Editing a nanobody against a Nibrella saemangeumensis response regulator

The nanobody covers a patch of helices and an adjoining loop on a response regulator from Nibrella saemangeumensis. This surface mixes hydrophobic side chains with charged groups and exposed backbone. All structures and binding outcomes here are computed, not measured.

Target sequence: MSSIRNSLIYIVDDHHPDRQLLLYELEKQCTNCHIIGFVSGSSLFSILQDTSRHRLPNLILLSLHMQGVDGPAILDFIKTNPVFRRIPVIIMAHRASPEEVMLSYDKGSTAFMNKPQSAAQAETMVAVINHYWLDVAELPMGYK

Starting nanobody: EVQLVESGGGLVQAGGSLRLSCVASGITVSTNILAWYRQPPGNERDWVATIYKERINYADSVKGRFTVSRDNAKNTLYLQMNSLEPEDTATYYCWDLMSNIWGQGTLVTVSS

This is the structural model for those sequences.
Amino acid sequence: MSSIRNSLIYIVDDHHPDRQLLLYELEKQCTNCHIIGFVSGSSLFSILQDTSRHRLPNLILLSLHMQGVDGPAILDFIKTNPVFRRIPVIIMAHRASPEEVMLSYDKGSTAFMNKPQSAAQAETMVAVINHYWLDVAELPMGYK
Amino acid sequence: EVQLVESGGGLVQAGGSLRLSCVASGITVSTNILAWYRQPPGNERDWVATIYKERINYADSVKGRFTVSRDNAKNTLYLQMNSLEPEDTATYYCWDLMSNIWGQGTLVTVSS
């Protein structure tokens, strides 16, 4: 049984090529998705804390390694916030140590994935995200 | 109301040291995501360092020379700047991620 959803997805990554690759593939494969890219934690939290906005993302794709406020800090802050903690967060990195992977799960990441390095890898990764996370899985309501 | 007040800036010779302070109110420095940024004359603000709980990250240009710390009892964030270079000349700002509030800045001038 497939559920058709109007999903809101955030991509948080300061590396423009990585962010655009995922955005392109998500837009191509998910016709009922609205995808917003963020270059920083500050831009992400500006939107999350906007009191005029009632909609929360159904899924966040978060780069582990970023300048300024990095992925682990953002993840922990989201997961310790009583409103935002329900948002599923997938951590992504080109390269991560086993310790970094373990810490991400300890801090409440829903999954940890390697970033795609090609259009073909991105197509495959997004197909998995689209099928499981955006269709098969029952996600929390995306409202405050 | 969140307020951040920087101090400790001034004129220093290359190779010298300064310690900047950022006194916070309306937030708790021990639990918030806080950062130091700097704006060199005529340039954009550059990230310097971020602190969140026990996690501290530094820009490559300052790593090994600058140290962030805090005094939770005084609700104050510090930036210890050692081995200063003329390129470190900038107005230094502290910033709170959650409120998106900046301090007024403190000017650091490093002379050769």

Numbering runs sequentially along each chain, not by an antibody scheme. Every edit is made to the binder's parent sequence, meaning the best design so far.

1. Problem: Is the variant with Y52M and S99G worth synthesizing for tighter binding? Solution: No, it is predicted to bind far worse. In CDR2, binder Tyr52 lies against target Ala73, Asp76 and Phe77 and hydrogen-bonds to Asp76, while Ser99 in CDR3 only grazes target Gln49. The variant cannot be placed reliably. Losing the ring is a plausible cause, but the edits are not separated.

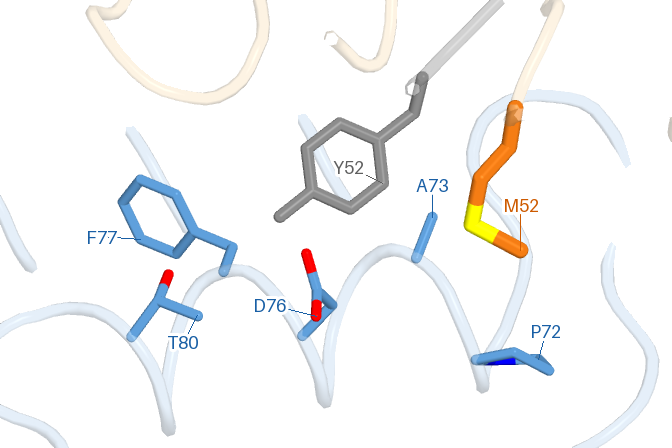
Y52M is shown near target Ala73, Asp76 and Phe77, with the old side chain gray, the new one orange and target residues blue. In every panel, a dashed line is a polar contact in that particular model; the text goes by what most predictions agree on, which may be fewer bonds.

2. Problem: A colleague thinks R55A binds more poorly than the parent sequence. Do the predictions agree? Solution: Yes, by a wide margin. Binder Arg55, in CDR2, forms a salt bridge with target Asp70 and rests on Pro72. Alanine lacks both charge and reach, which may explain why no dependable complex emerges.

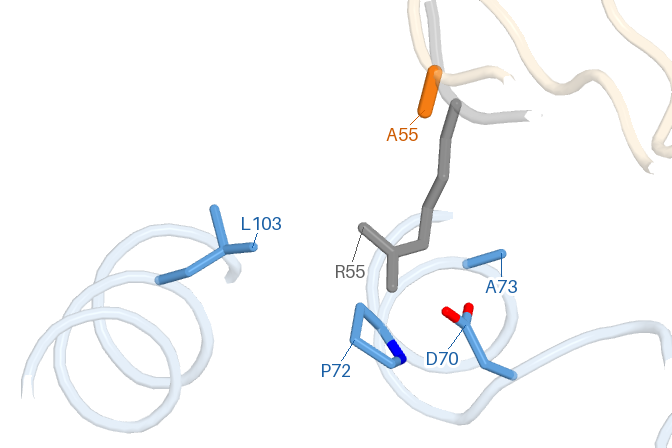
R55A is shown with target Asp70, Pro72 and Ala73.

3. Problem: Should L97M be tagged better, worse or tie? Solution: Better, in the prediction. Binder Leu97, in CDR3, touches target Gly41, Phe45 and Val69. Methionine keeps these contacts and adds target Ser42, perhaps because its flexible, unbranched chain follows this largely hydrophobic surface more closely. L97M joins the parent sequence.

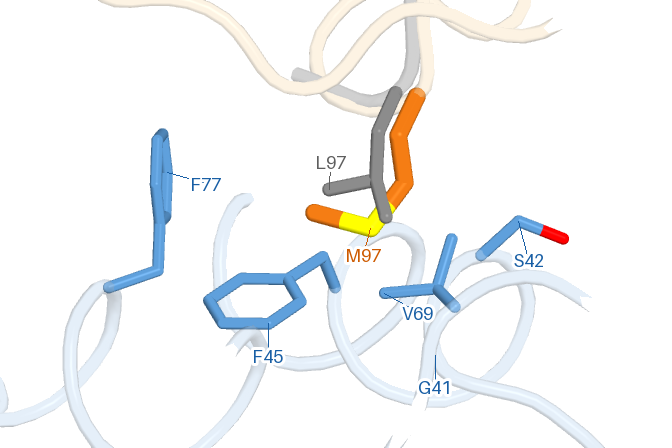
L97M is shown with target Gly41, Ser42, Phe45 and Val69.

4. Problem: Were the binder to carry R55V, how would it fare? Solution: It is expected to bind far worse than the parent sequence, and its placement is uncertain. Valine cannot replace arginine's salt bridge to target Asp70 and is probably too short to compensate by covering Pro72.

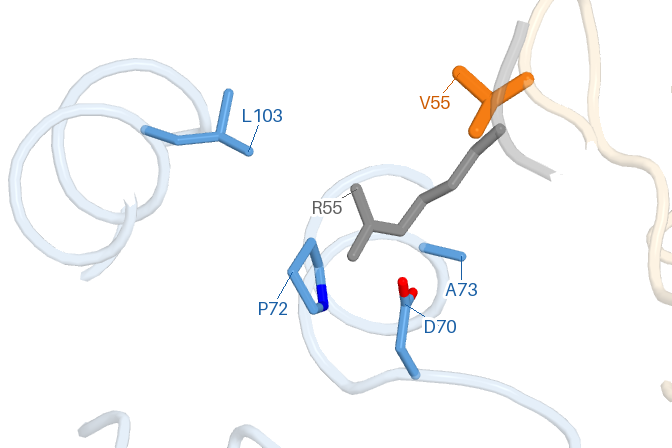
R55V is shown with target Asp70, Pro72 and Ala73.

5. Problem: Do Y52L and K53Y together bring about stronger binding? Solution: No, predicted binding weakens sharply. Target Asp76 accepts a hydrogen bond from binder Tyr52 and pairs with the charge of neighboring Lys53. These edits remove that ring and that charge, leaving no trustworthy binding mode. Either could be responsible.

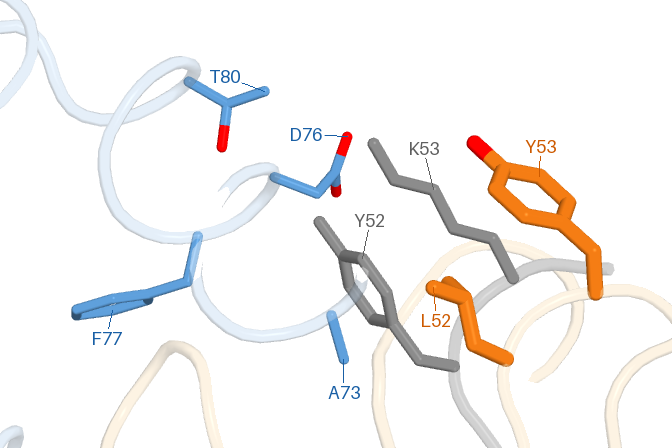
Y52L and K53Y are shown with target Ala73, Asp76 and Phe77.

6. Problem: If tighter binding is the goal, is Y52S worth making? Solution: No, its computed binding is much worse, with no clear fit to the target. Serine keeps a hydroxyl but presumably cannot span target Ala73, Asp76 and Phe77 as the tyrosine ring does.

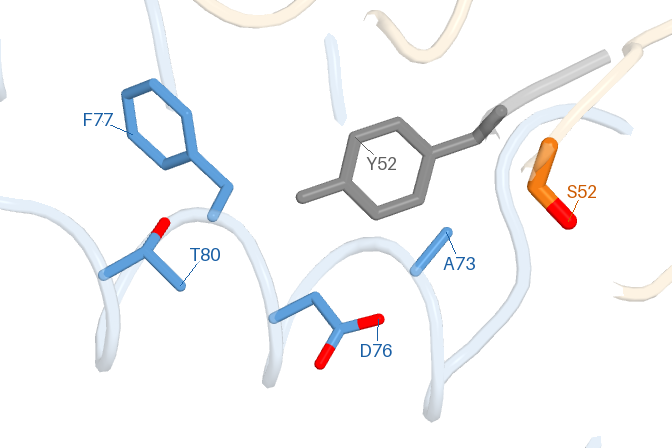
Y52S is shown with target Ala73, Asp76 and Phe77.

7. Problem: Is a colleague justified in expecting poorer binding from Y52K with M98Y? Solution: Yes, predicted binding is far poorer. Binder Met98, in CDR3, nestles against target Phe45, Gln49 and Phe77, where a rigid tyrosine might fit badly. However, the variant also loses the Tyr52 ring and yields no reliable structure, so the effect of M98Y alone is unknown.

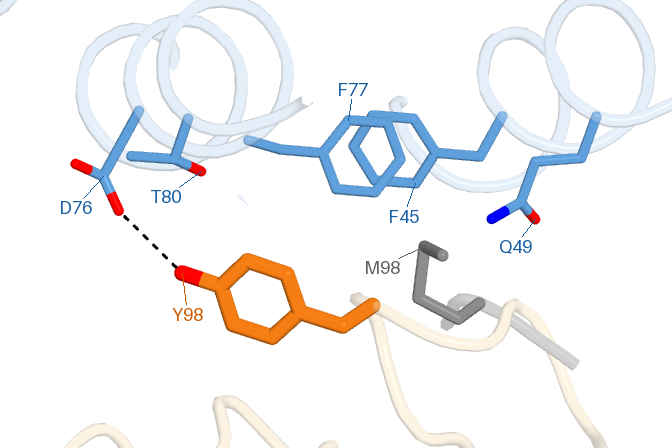
M98Y is shown with target Phe45, Gln49 and Phe77.

8. Problem: Which tag fits R55Y: better, worse or tie? Solution: Better, as modelled. Tyrosine gives up the salt bridge to target Asp70 but keeps Pro72, spreads onto Ala73 and Asp76, and hydrogen-bonds to Asp76 and Lys107. Its broad ring and polar tip seem to offer what alanine and valine cannot. Elsewhere, binder Glu54 gains a salt bridge to target Lys107, binder Ile33 shifts from target Val69 to Phe45, and binder Asn57 loses its hydrogen bond to target Asp70. R55Y is carried forward.

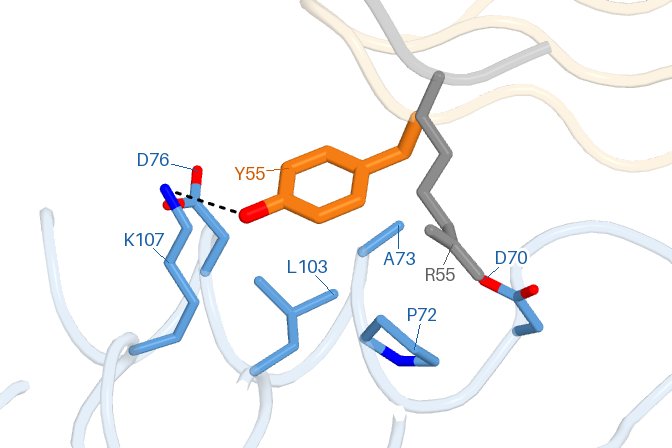
R55Y is shown with target Asp70, Pro72, Asp76 and Lys107.

9. Problem: How would a binder carrying E54D compare with the parent sequence? Solution: It is predicted to be on par. Binder Glu54, in CDR2, pairs with target Lys107, whereas the shorter aspartate makes no lasting contact. That salt bridge therefore appears to contribute little. The parent sequence keeps Glu54.

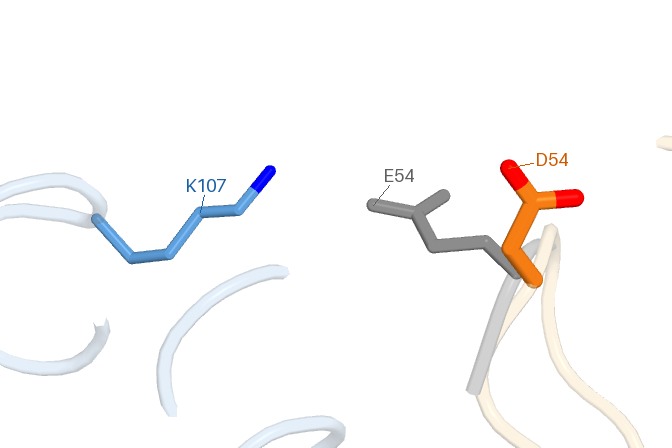
E54D is shown with target Lys107.

10. Problem: Does N57P strengthen binding? Solution: No, computed binding falls steeply. Binder Asn57, in CDR2, hydrogen-bonds to the backbone of target Met66 and Gly68 and touches Asp70. Proline has no hydrogen-bond donor and constrains the binder's backbone, either of which could explain why the variant finds no convincing position.

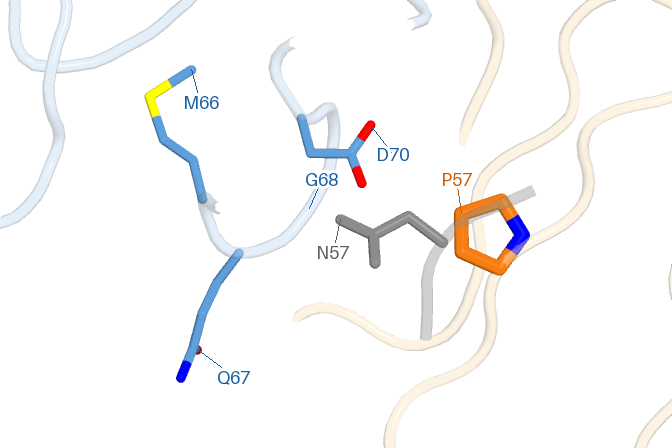
N57P is shown with target Met66, Gly68 and Asp70.

11. Problem: Does T50D merit synthesis as a route to tighter binding? Solution: No, it is expected to bind much worse. Binder Thr50, in CDR2, sits against Gly68 and Val69 of the target loop. The variant's geometry is unresolved, but burying a carboxylate there would probably cost it water without supplying a charged partner.

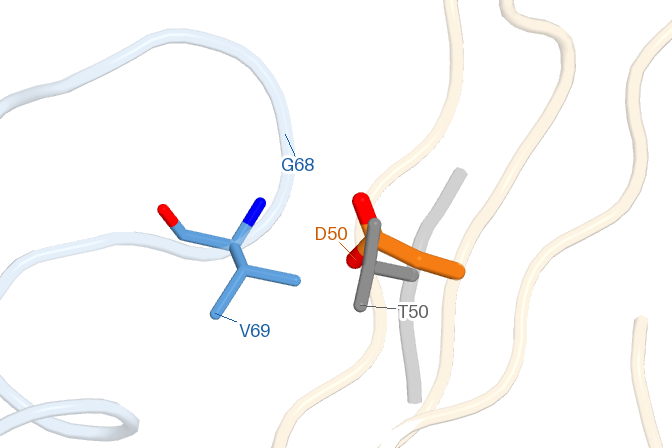
T50D is shown with target Gly68 and Val69.

12. Problem: Does Y52I bind more poorly than the parent sequence, as a colleague suspects? Solution: Yes, far more poorly in the prediction, which settles on no firm arrangement. Isoleucine is hydrophobic, but that seems insufficient over target Ala73, Asp76 and Phe77, where tyrosine offers a flat aromatic face and a hydroxyl.

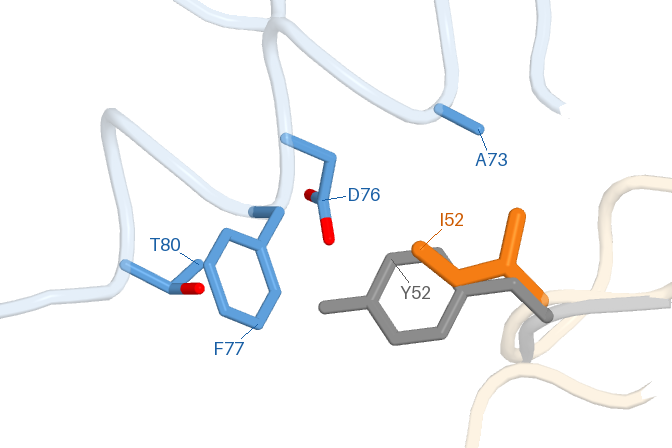
Y52I, laid onto the earlier design's pose, is shown with target Ala73, Asp76 and Phe77.

13. Problem: Is Y55F better, worse or a tie? Solution: Worse, by prediction. Phenylalanine still contacts target Pro72, Ala73, Asp76 and Lys107, but tyrosine's hydrogen bonds to Asp76 and Lys107 disappear. Since the side chains differ only by a hydroxyl, that group appears useful beside these charged residues.

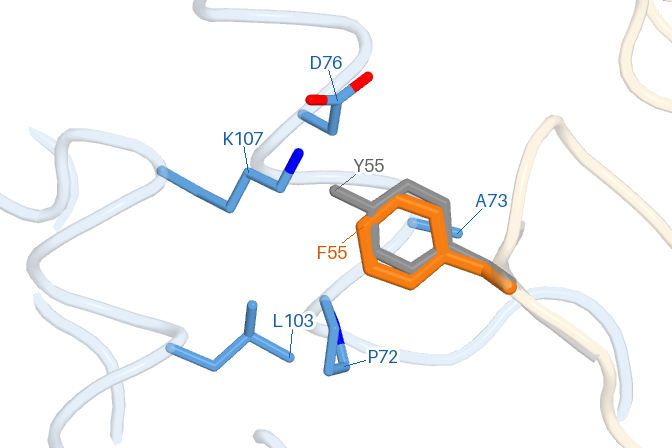
Y55F is shown with target Pro72, Ala73, Asp76 and Lys107.

14. Problem: How would the binder fare with both T50R and Y55F? Solution: Far worse than the parent sequence, according to the prediction, with no well-defined complex. Y55F is already unfavorable alone. The larger drop suggests that arginine adds a penalty, perhaps by crowding target Gly68 and Val69 where threonine fits.

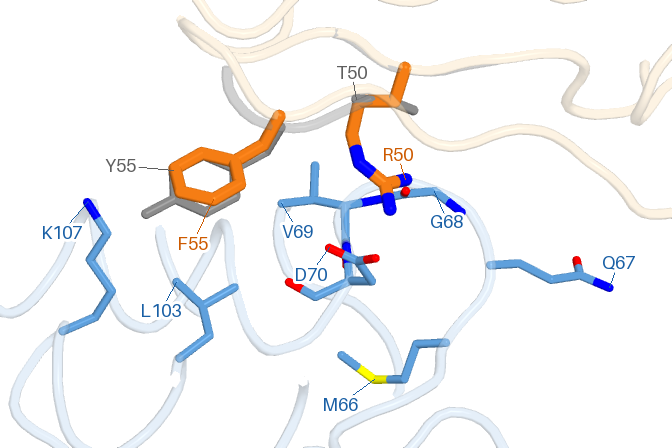
T50R and Y55F, laid onto the earlier design's pose, are shown with target Gly68, Val69, Asp70 and Lys107.

15. Problem: Does combining K53R with M97F yield stronger binding? Solution: No, modelled binding weakens greatly. Binder Arg53 keeps the salt bridge to target Asp76, and binder Phe97 retains target Ser42, Phe45 and Val69 while adding Gly41, so these contacts do not explain the drop. Binder Thr50, however, loses touch with target Gly68 and Val69. The extra bulk may shift the binder, though neither edit is isolated.

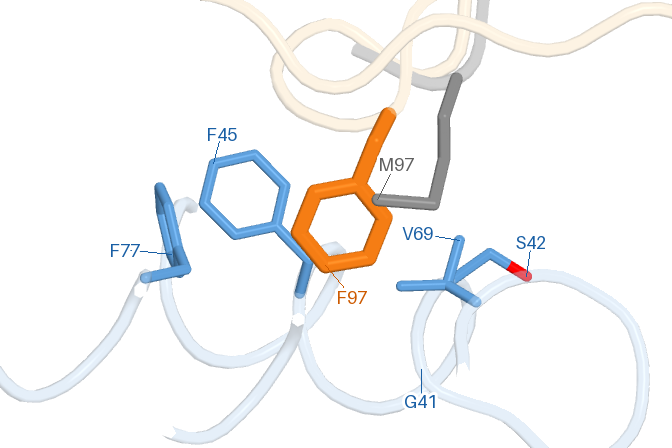
M97F is shown with target Gly41, Ser42, Phe45 and Val69.

16. Problem: Is the variant with A59S and S99N worth synthesizing for tighter binding? Solution: Likely yes, as it is predicted to bind better. Neither binder position, 59 in CDR2 or 99 in CDR3, touches the target consistently before or after. Binder Met98 regains contact with target Phe45, while binder Tyr52 loses its hydrogen bond to target Asp76. These shifts do not clearly explain the gain, and neither edit can be credited alone. Both are kept.

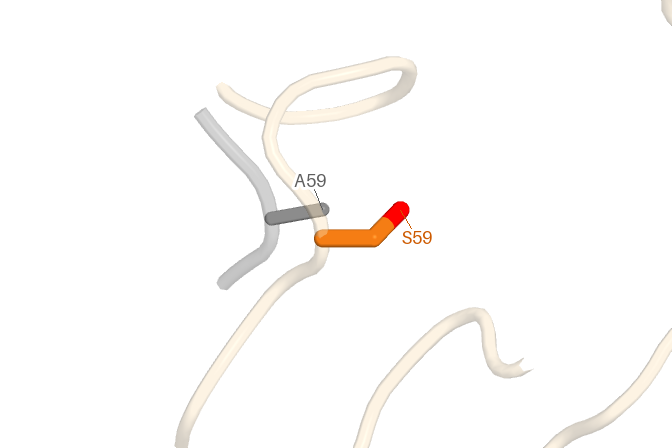
A59S is shown, with no target residue close enough to draw.

The best design overall carries R55Y, A59S, L97M and S99N. It is predicted to bind far better than the starting nanobody, through a confidently modelled interface.

Final nanobody: EVQLVESGGGLVQAGGSLRLSCVASGITVSTNILAWYRQPPGNERDWVATIYKEYINYSDSVKGRFTVSRDNAKNTLYLQMNSLEPEDTATYYCWDMMNNIWGQGTLVTVSS

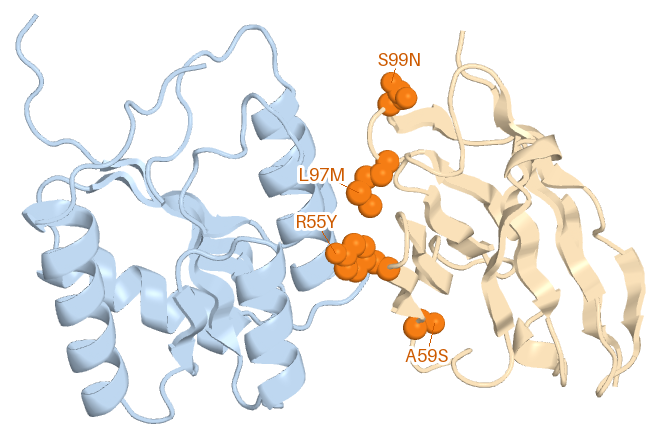
The final complex is shown with the target pale blue, the binder pale orange and the side chains that differ from the start as orange spheres.

Along the target helix bearing Pro72, Ala73, Asp76 and Phe77, the predictions favor tyrosines at binder positions 52 and 55, with Lys53 paired to target Asp76. Tyrosine outperforms phenylalanine at 55, although the final model shows both tyrosines packing without their earlier hydrogen bonds. Around target Phe45, flexible hydrophobic side chains suit the surface: methionine beats leucine at binder position 97, and Met98 lies alongside. Against the target loop from Met66 to Val69, the favored binder residues are a small, neutral Thr50 and a hydrogen-bonding Asn57, supported by framework Trp47.

The salt bridge from binder Glu54 looks dispensable. The predictions argue against nonaromatic replacements at binder position 52, small side chains at 55, charge at 50, proline at 57, and the combination of K53R with M97F.